# A nanobody against flagellar assembly protein H

The target, flagellar assembly protein H from Bacillota (possibly a single domain): MVEEDKTFEEAYERLKKASSDEKLMAMYRSREKAIRDWNDSINSARREGELQGKRIGLQEGIQTGQIRTLVDLVDDGLLDIKKAAERAGLTLEEFQKRMQEENRN

The starting nanobody: DVQLQASGGGSVQAGGSLRLSCVASQNLSDKYVMGWYRQVPGSQRERVALIQDTVTVYAGSVEGRFTISRDNAKNSIYLQMNNLKPEDSAVYYCRAARAREYWGQGTQVTVSS

A model of the two together, with the target as the first chain:
Amino acid sequence: MVEEDKTFEEAYERLKKASSDEKLMAMYRSREKAIRDWNDSINSARREGELQGKRIGLQEGIQTGQIRTLVDLVDDGLLDIKKAAERAGLTLEEFQKRMQEENRN
Amino acid sequence: DVQLQASGGGSVQAGGSLRLSCVASQNLSDKYVMGWYRQVPGSQRERVALIQDTVTVYAGSVEGRFTISRDNAKNSIYLQMNNLKPEDSAVYYCRAARAREYWGQGTQVTVSS
């Protein structure tokens, strides 16, 4: 009865959490490397505007990926919305808006 | 095992209102994420509204027109749908999730011009 469902839920929760944590760590490592490489190449005055645009786009891409992952955890009932907002560095209202935006295809 | 039963669908003219209900077979804690999804034939289900505890999230296309609410004493969630548009026509499904997800059967909403 309940014992089989509880065991399956526990196993699913562990697998989902481990996979999500690994993906988050890989994203952080990739972001930091990309920022360092980008900064090393910014000494050209002609490239100043181009480099700024690439940096902003990379940072936005990484944050979007982090938020998409947190939204998935909330949708699956694996993370409270309020805690997801804290992890994203957002207010609850900002995170709610980002969840609304992530529903779009 | 949780069973969800959705009801309240029907036909209405554009500008009208409907209220969907979803009853769970047992008490679900406030940690469950509950919500409403909709699907038209040939498309993926899309999230319409979600509630966890008192926090809600709405699809942009329904914000300001739809309201999700929860009545723990009746093991139910509701979707009040106002100012309905033909684009809102779909089969509506209720969902509850806490790691494992449960779906109700659909209830058809048809909005005519």

Residues are numbered sequentially along each chain, without an antibody numbering scheme. All structures and binding outcomes here were predicted computationally, and none was measured.

## The site

The site lay toward the target's C terminus. It included an acidic stretch of helix (D75, D76), the following loop (G77 to D80), and a helical surface formed by I81, K82, L92, Q96, M99 and Q100.

Binder R47 and R95 formed salt bridges with target D75 and D76, respectively, while binder K31 paired with target D80. The nanobody's CDR2 loop lay along the helical surface, and CDR1 and CDR3 met the region around target G77.

Each variant was compared with its parent, the best design up to that point, beginning with the starting nanobody.

## A97P

Predicted affinity following A97P turned out lower. Binder A97, in CDR3, had grazed target D75, D76 and G77, and proline grazed only the latter two. Binder Y37 gained a hydrogen bond to target D75, but binder A99 lost its backbone hydrogen bond to target D76, and binder V57 lost packing against target Q96 and Q100. Proline's constrained backbone may have disturbed how the loop sat.

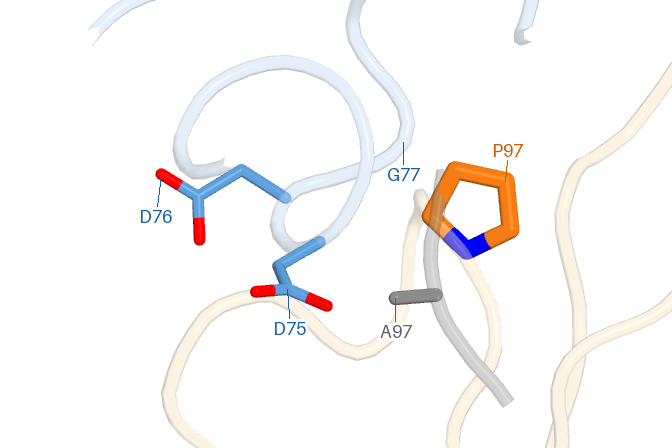
A97P beside target D75, D76 and G77, with the old side chain gray, the new one orange and target residues blue. The close-ups each come from a single predicted structure, whose polar contacts are dashed; the text goes by what most predictions agree on, which may be fewer bonds.

## R98E

Carrying R98E, the binder was predicted to bind much like the parent, which was retained. Both arginine and glutamate at this CDR3 position only brushed target D76 and G77. Tolerance of a charge reversal suggested that the arginine's charge contributed little, despite the nearby aspartate.

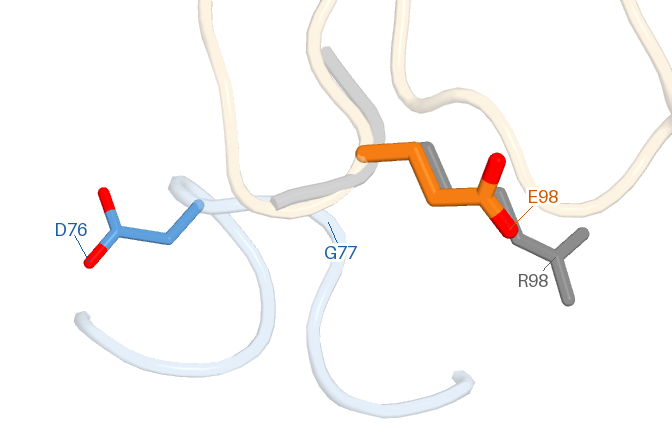
R98E near target D76 and G77.

## Q52Y/V55Y

The Q52Y/V55Y variant lost a great deal of predicted affinity, and no reliable complex emerged. In CDR2, Q52 had rested against target D80 and I81 and hydrogen-bonded to the I81 backbone. Binder V55 had packed against target I81, K82, L92 and Q96. Two aromatic rings may have crowded this surface, though either could have been responsible.

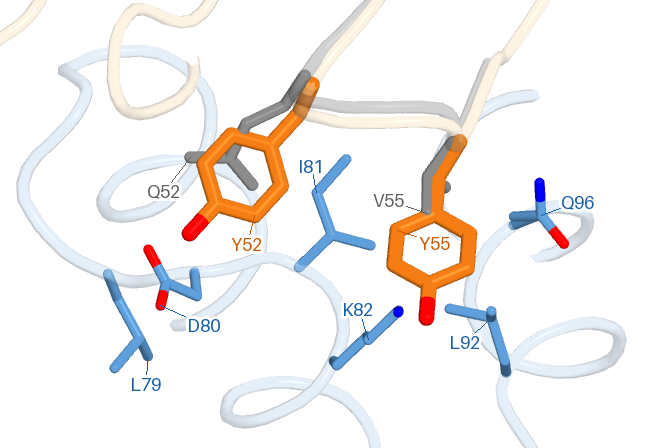
Q52Y/V55Y overlaid on the parent's pose, with target L79 to K82, L92 and Q96.

## A97F

Next to the parent, the A97F variant was predicted to bind far worse, and its placement was uncertain. Alanine's methyl group had just reached target D75, D76 and G77. A phenyl ring probably needed more room than this polar turn offered.

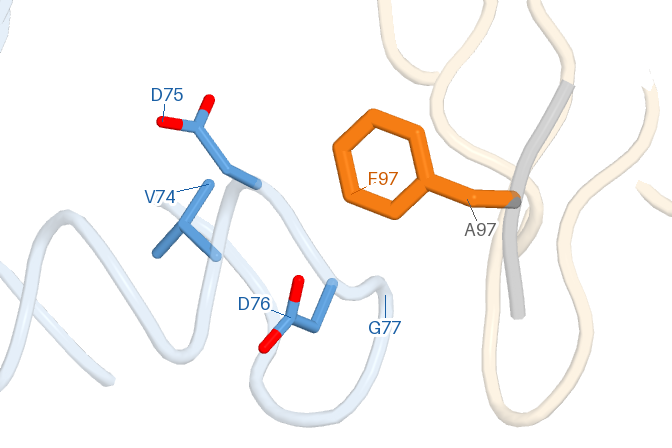
A97F overlaid on the parent's pose, with target V74 to G77.

## R98Y/R100P

The R98Y/R100P variant showed poorer predicted binding. Binder R98 had skimmed target D76 and G77, and binder R100 had skimmed target Y12. Their replacements packed against the target's N-terminal region, Y98 on R14 and P100 on L24. Binder R95 also came close to target R104, and repulsion between these positive charges may have offset the new packing.

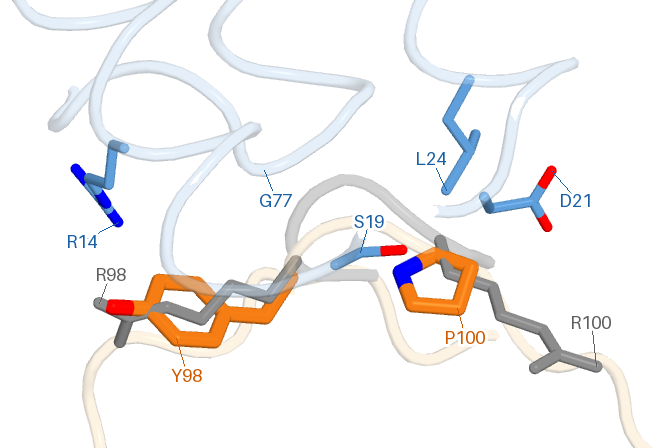
R98Y/R100P with target R14, S19, D21, L24 and G77, the parent overlaid on the variant's pose.

## V55D/R98N

Modelled affinity following V55D/R98N fell sharply, with no dependable binding geometry. Aspartate brought a charge to where binder V55 had met target I81 and L92, while asparagine replaced an arginine that made little contact. The first change was the likelier cause, but this pair could not establish that.

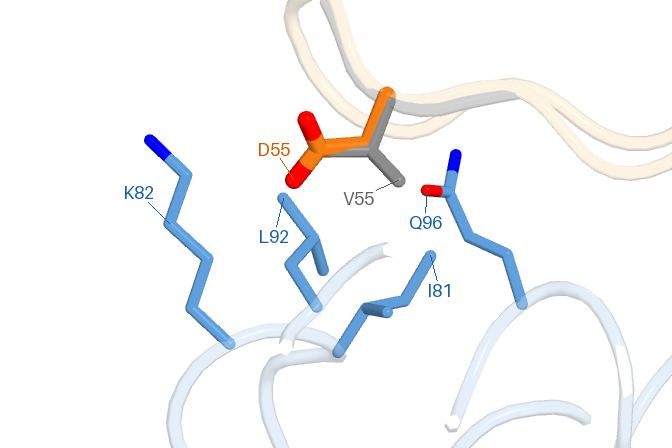
V55D from the V55D/R98N variant, overlaid on the parent's pose near target I81, K82, L92 and Q96.

## V55D

Carrying V55D alone, the binder was predicted to bind far worse than the parent, again without a credible pose. This mutation was therefore sufficient for a large loss. A carboxylate is costly to strip of water, and target K82 apparently could not compensate for placing one against target I81 and L92.

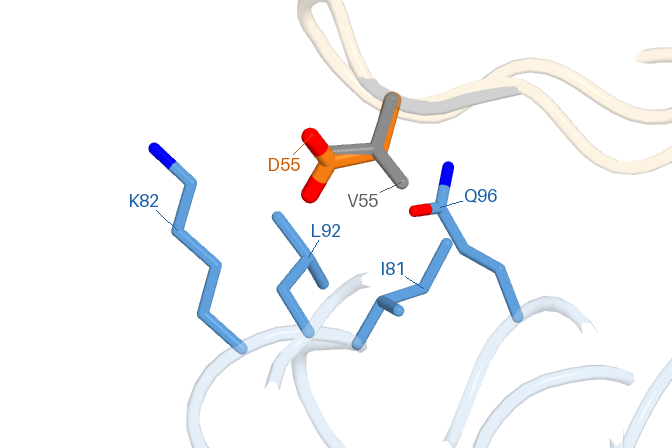
V55D overlaid on the parent's pose, facing target I81, K82, L92 and Q96.

## A97P/A99L

The A97P/A99L variant lost predicted affinity, and the binder shifted on the target. Binder P97 now packed against target G77, but L99 made no consistent contact, whereas A99 had shared a backbone hydrogen bond with target D76. As with A97P alone, binder Y37 bonded to target D75 and binder V57 lost its packing on target Q100. Leucine did not rescue the proline variant.

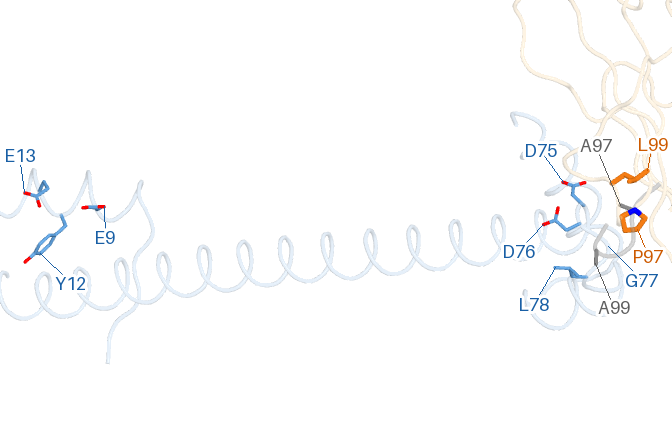
A97P/A99L with target E9, Y12, E13 and D75 to L78.

## R98G

Compared with the parent, the R98G variant was expected to bind far worse and could not be placed reliably. Losing arginine's faint contacts with target D76 and G77 did not explain this. Since glutamate had been tolerated, one possibility was that glycine made CDR3 too flexible.

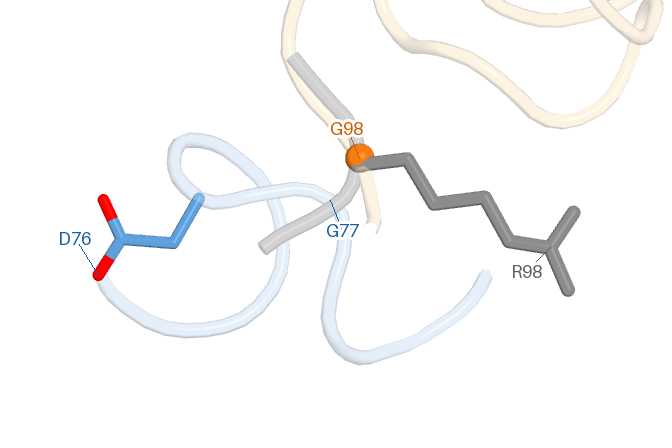
R98G overlaid on the parent's pose, near target D76 and G77.

## Y58W/R95E

The Y58W/R95E variant showed much poorer predicted binding and no convincing pose. Binder Y58, in CDR2, had hydrogen-bonded to target Q100 through its backbone, which tryptophan could in principle also do. Binder R95, in CDR3, had bonded to the backbone of target D75 and formed a salt bridge with target D76. Glutamate would turn that attraction into repulsion, a plausible cause, although the mutations were not separated.

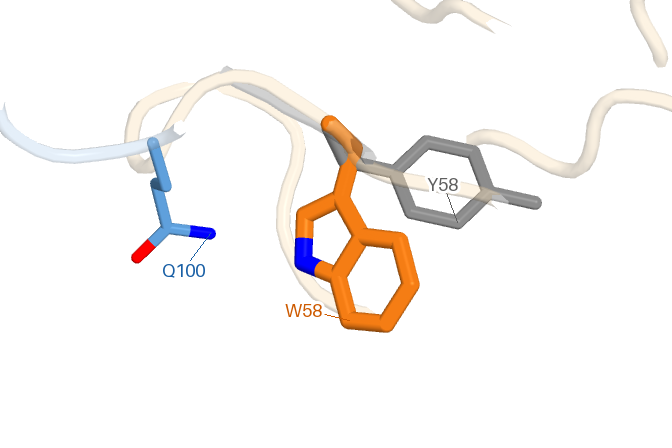
Y58W from the Y58W/R95E variant, overlaid on the parent's pose beside target Q100.

## R98G/Y102R

Computed affinity following R98G/Y102R turned out much lower, and the binding mode was unresolved. Binder Y102, in CDR3, had made no lasting contact with the target. R98G alone had already caused a large predicted loss, so the result showed only that arginine at 102 did not restore binding in the model.

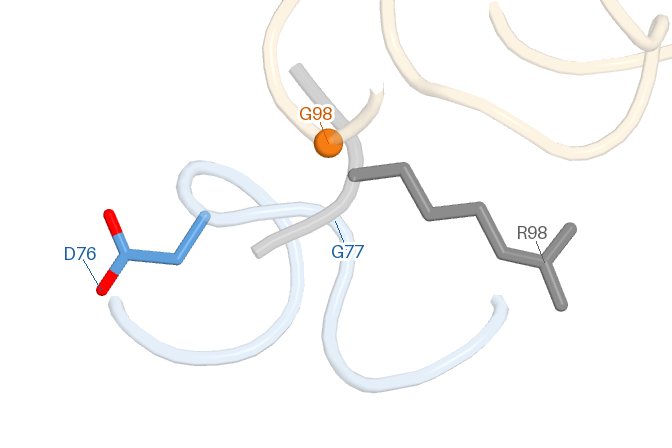
R98G from the R98G/Y102R variant, overlaid on the parent's pose near target D76 and G77.

## V57F/A59S

With V57F/A59S in CDR2, the binder was predicted to bind far more weakly than the parent, in no well-defined position. Binder V57 had fitted against target Q96, M99 and Q100, while binder A59 lay at the edge, near target Q100 and N103. Phenylalanine may have been too bulky for the space valine filled.

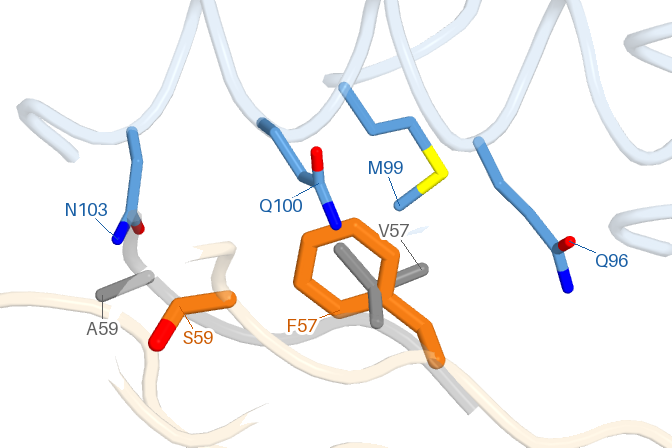
V57F/A59S with target Q96, M99, Q100 and N103.

## A59S

The A59S variant roughly kept its predicted affinity and was not carried forward. Serine, like alanine, made only glancing contact with target Q100 and N103. Binder Q52 gained a hydrogen bond to target D80, while binder V57 lost packing on target Q100. This neutral result pointed to V57F as the main problem in the preceding pair.

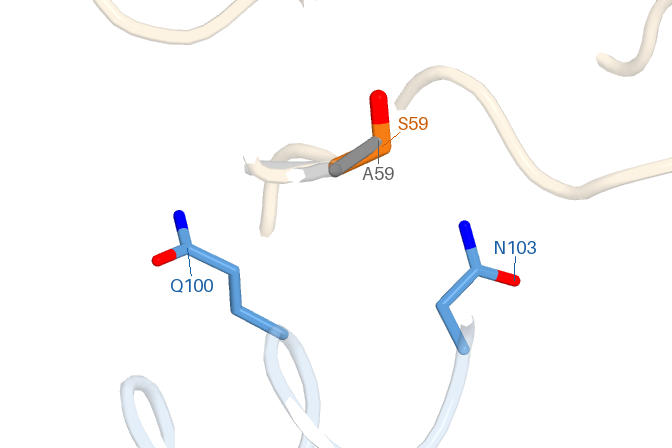
A59S near target Q100 and N103.

## A97P/R100G

Relative to the parent, the A97P/R100G variant was predicted to bind worse, in a shifted pose. Binder P97 only grazed target G77, and G100 lost arginine's light contact with target Y12. Binder Y37 and Q52 gained hydrogen bonds to target D75 and D80, respectively. However, binder R95 and A99 lost theirs to the backbone of target D75 and D76, and binder V57 no longer packed on target Q100. The new bonds apparently did not make up for these losses.

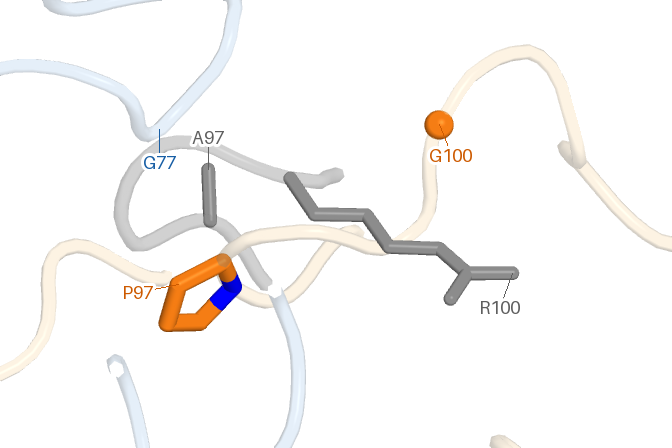
A97P/R100G near target G77, with the parent overlaid on the variant's pose.

## V55T

The V55T variant showed poorer predicted binding. Threonine kept valine's packing against target I81, L92 and Q96, though not K82, and binder Q52 gained a hydrogen bond to target D80. Threonine resembles valine in shape but has a hydroxyl in place of one methyl group. Together with the larger loss from aspartate, this suggested that the patch preferred a nonpolar partner.

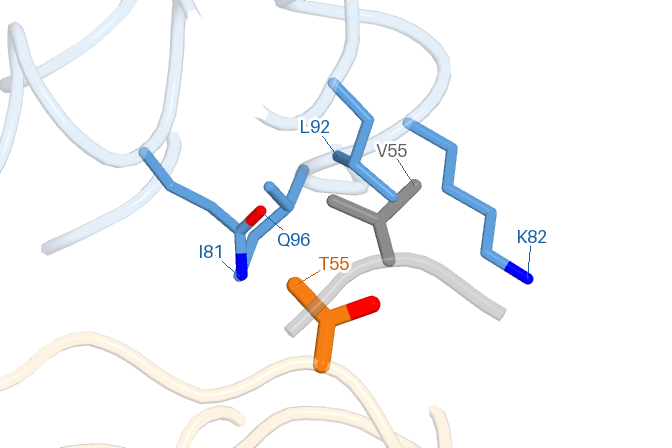
V55T against target I81, K82, L92 and Q96.

## L50M

Predicted affinity following L50M turned out higher, and this variant became the parent. Binder L50, in CDR2, had made only marginal contact with target D75, I81 and M99, whereas methionine packed against M99. Its longer, unbranched side chain probably reached that hydrophobic partner more easily. Binder Q52 also gained a hydrogen bond to the backbone of target L79 while losing packing on target I81.

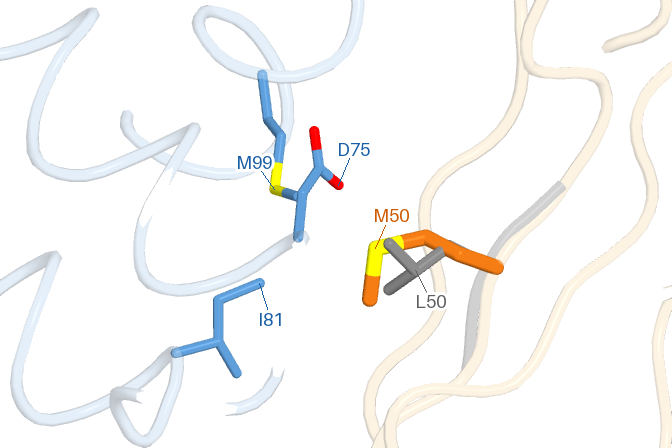
L50M with target D75, I81 and M99.

## V33T/R98H

Carrying V33T/R98H, the binder was predicted to bind better than its L50M parent, and both mutations were kept. In CDR1, V33 had packed on target G77. Threonine instead packed against target V74 and D75 and hydrogen-bonded to the V74 backbone. Binder H98 replaced arginine's loose contacts with a hydrogen bond to the backbone of target G77, and binder Q52 gained packing on target D80.

Neither mutation was tested alone, so the credit could not be divided. The same valine-to-threonine exchange had been unfavorable at position 55, but here it found a backbone partner.

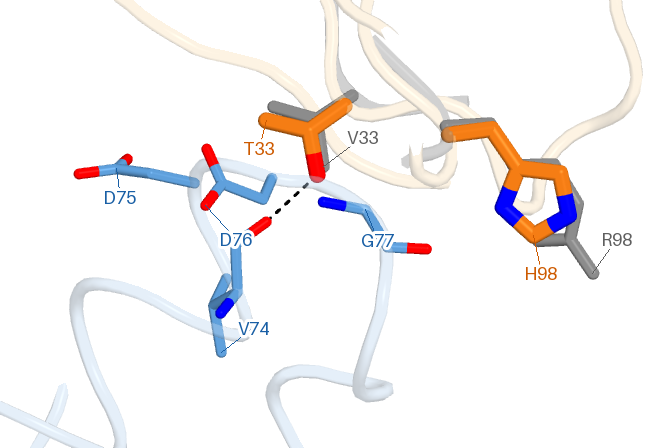
V33T/R98H with target V74, D75, D76 and G77.

## A59Q/A97H

The A59Q/A97H variant lost much of its predicted affinity and gave no trustworthy pose. In the parent, binder A97 packed on target D76, while binder A59 still only brushed target Q100 and N103. Histidine may have crowded the turn, as suspected for phenylalanine, but a contribution from glutamine could not be excluded.

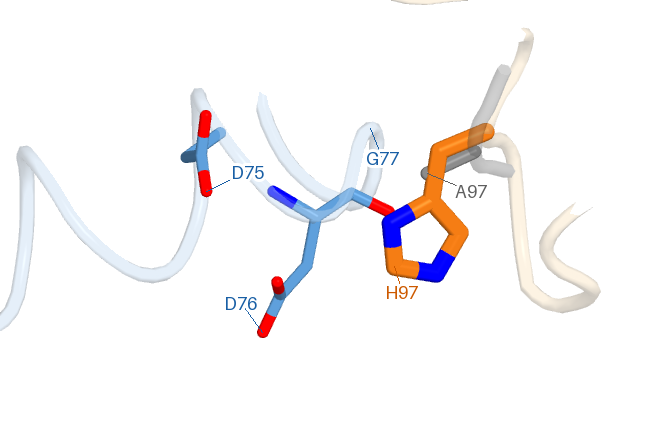
A97H from the A59Q/A97H variant, overlaid on the parent's pose near target D75, D76 and G77.

## The resulting design

The best design carried V33T/L50M/R98H. It was predicted to bind far better than the starting nanobody, with moderate confidence in the modelled interface.

Its sequence: DVQLQASGGGSVQAGGSLRLSCVASQNLSDKYTMGWYRQVPGSQRERVAMIQDTVTVYAGSVEGRFTISRDNAKNSIYLQMNNLKPEDSAVYYCRAAHAREYWGQGTQVTVSS

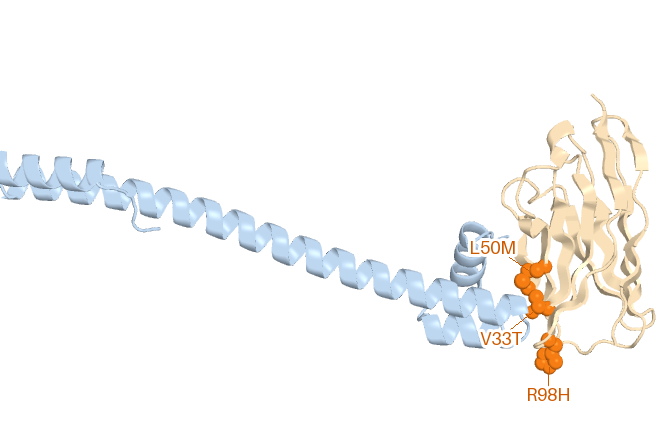
The whole complex, with the target pale blue, the binder pale orange and the V33T, L50M and R98H side chains as orange spheres.

## What this target wants from a binder

On the helical surface, the predictions favored modestly sized hydrophobic side chains: binder V55 against target I81 and L92, V57 against target Q96, M99 and Q100, and M50 reaching target M99. They argued against polar or charged residues at 55 and, from paired mutations only, against aromatic rings in place of either valine.

At target D75 and D76, the models supported keeping the salt bridges from binder R47 and R95, although neither arginine was tested alone. Along the target backbone from V74 to I81, they favored hydrogen-bonding partners, supplied by the binder's T33, Q52, H98 and A99 backbone. The backbone of binder T56 and Y58 added bonds to target Q96 and Q100.

Within CDR3, the predictions favored a small alanine at 97 over proline or an aromatic ring. Position 98 accepted glutamate and held histidine in the best design, but glycine there was best avoided.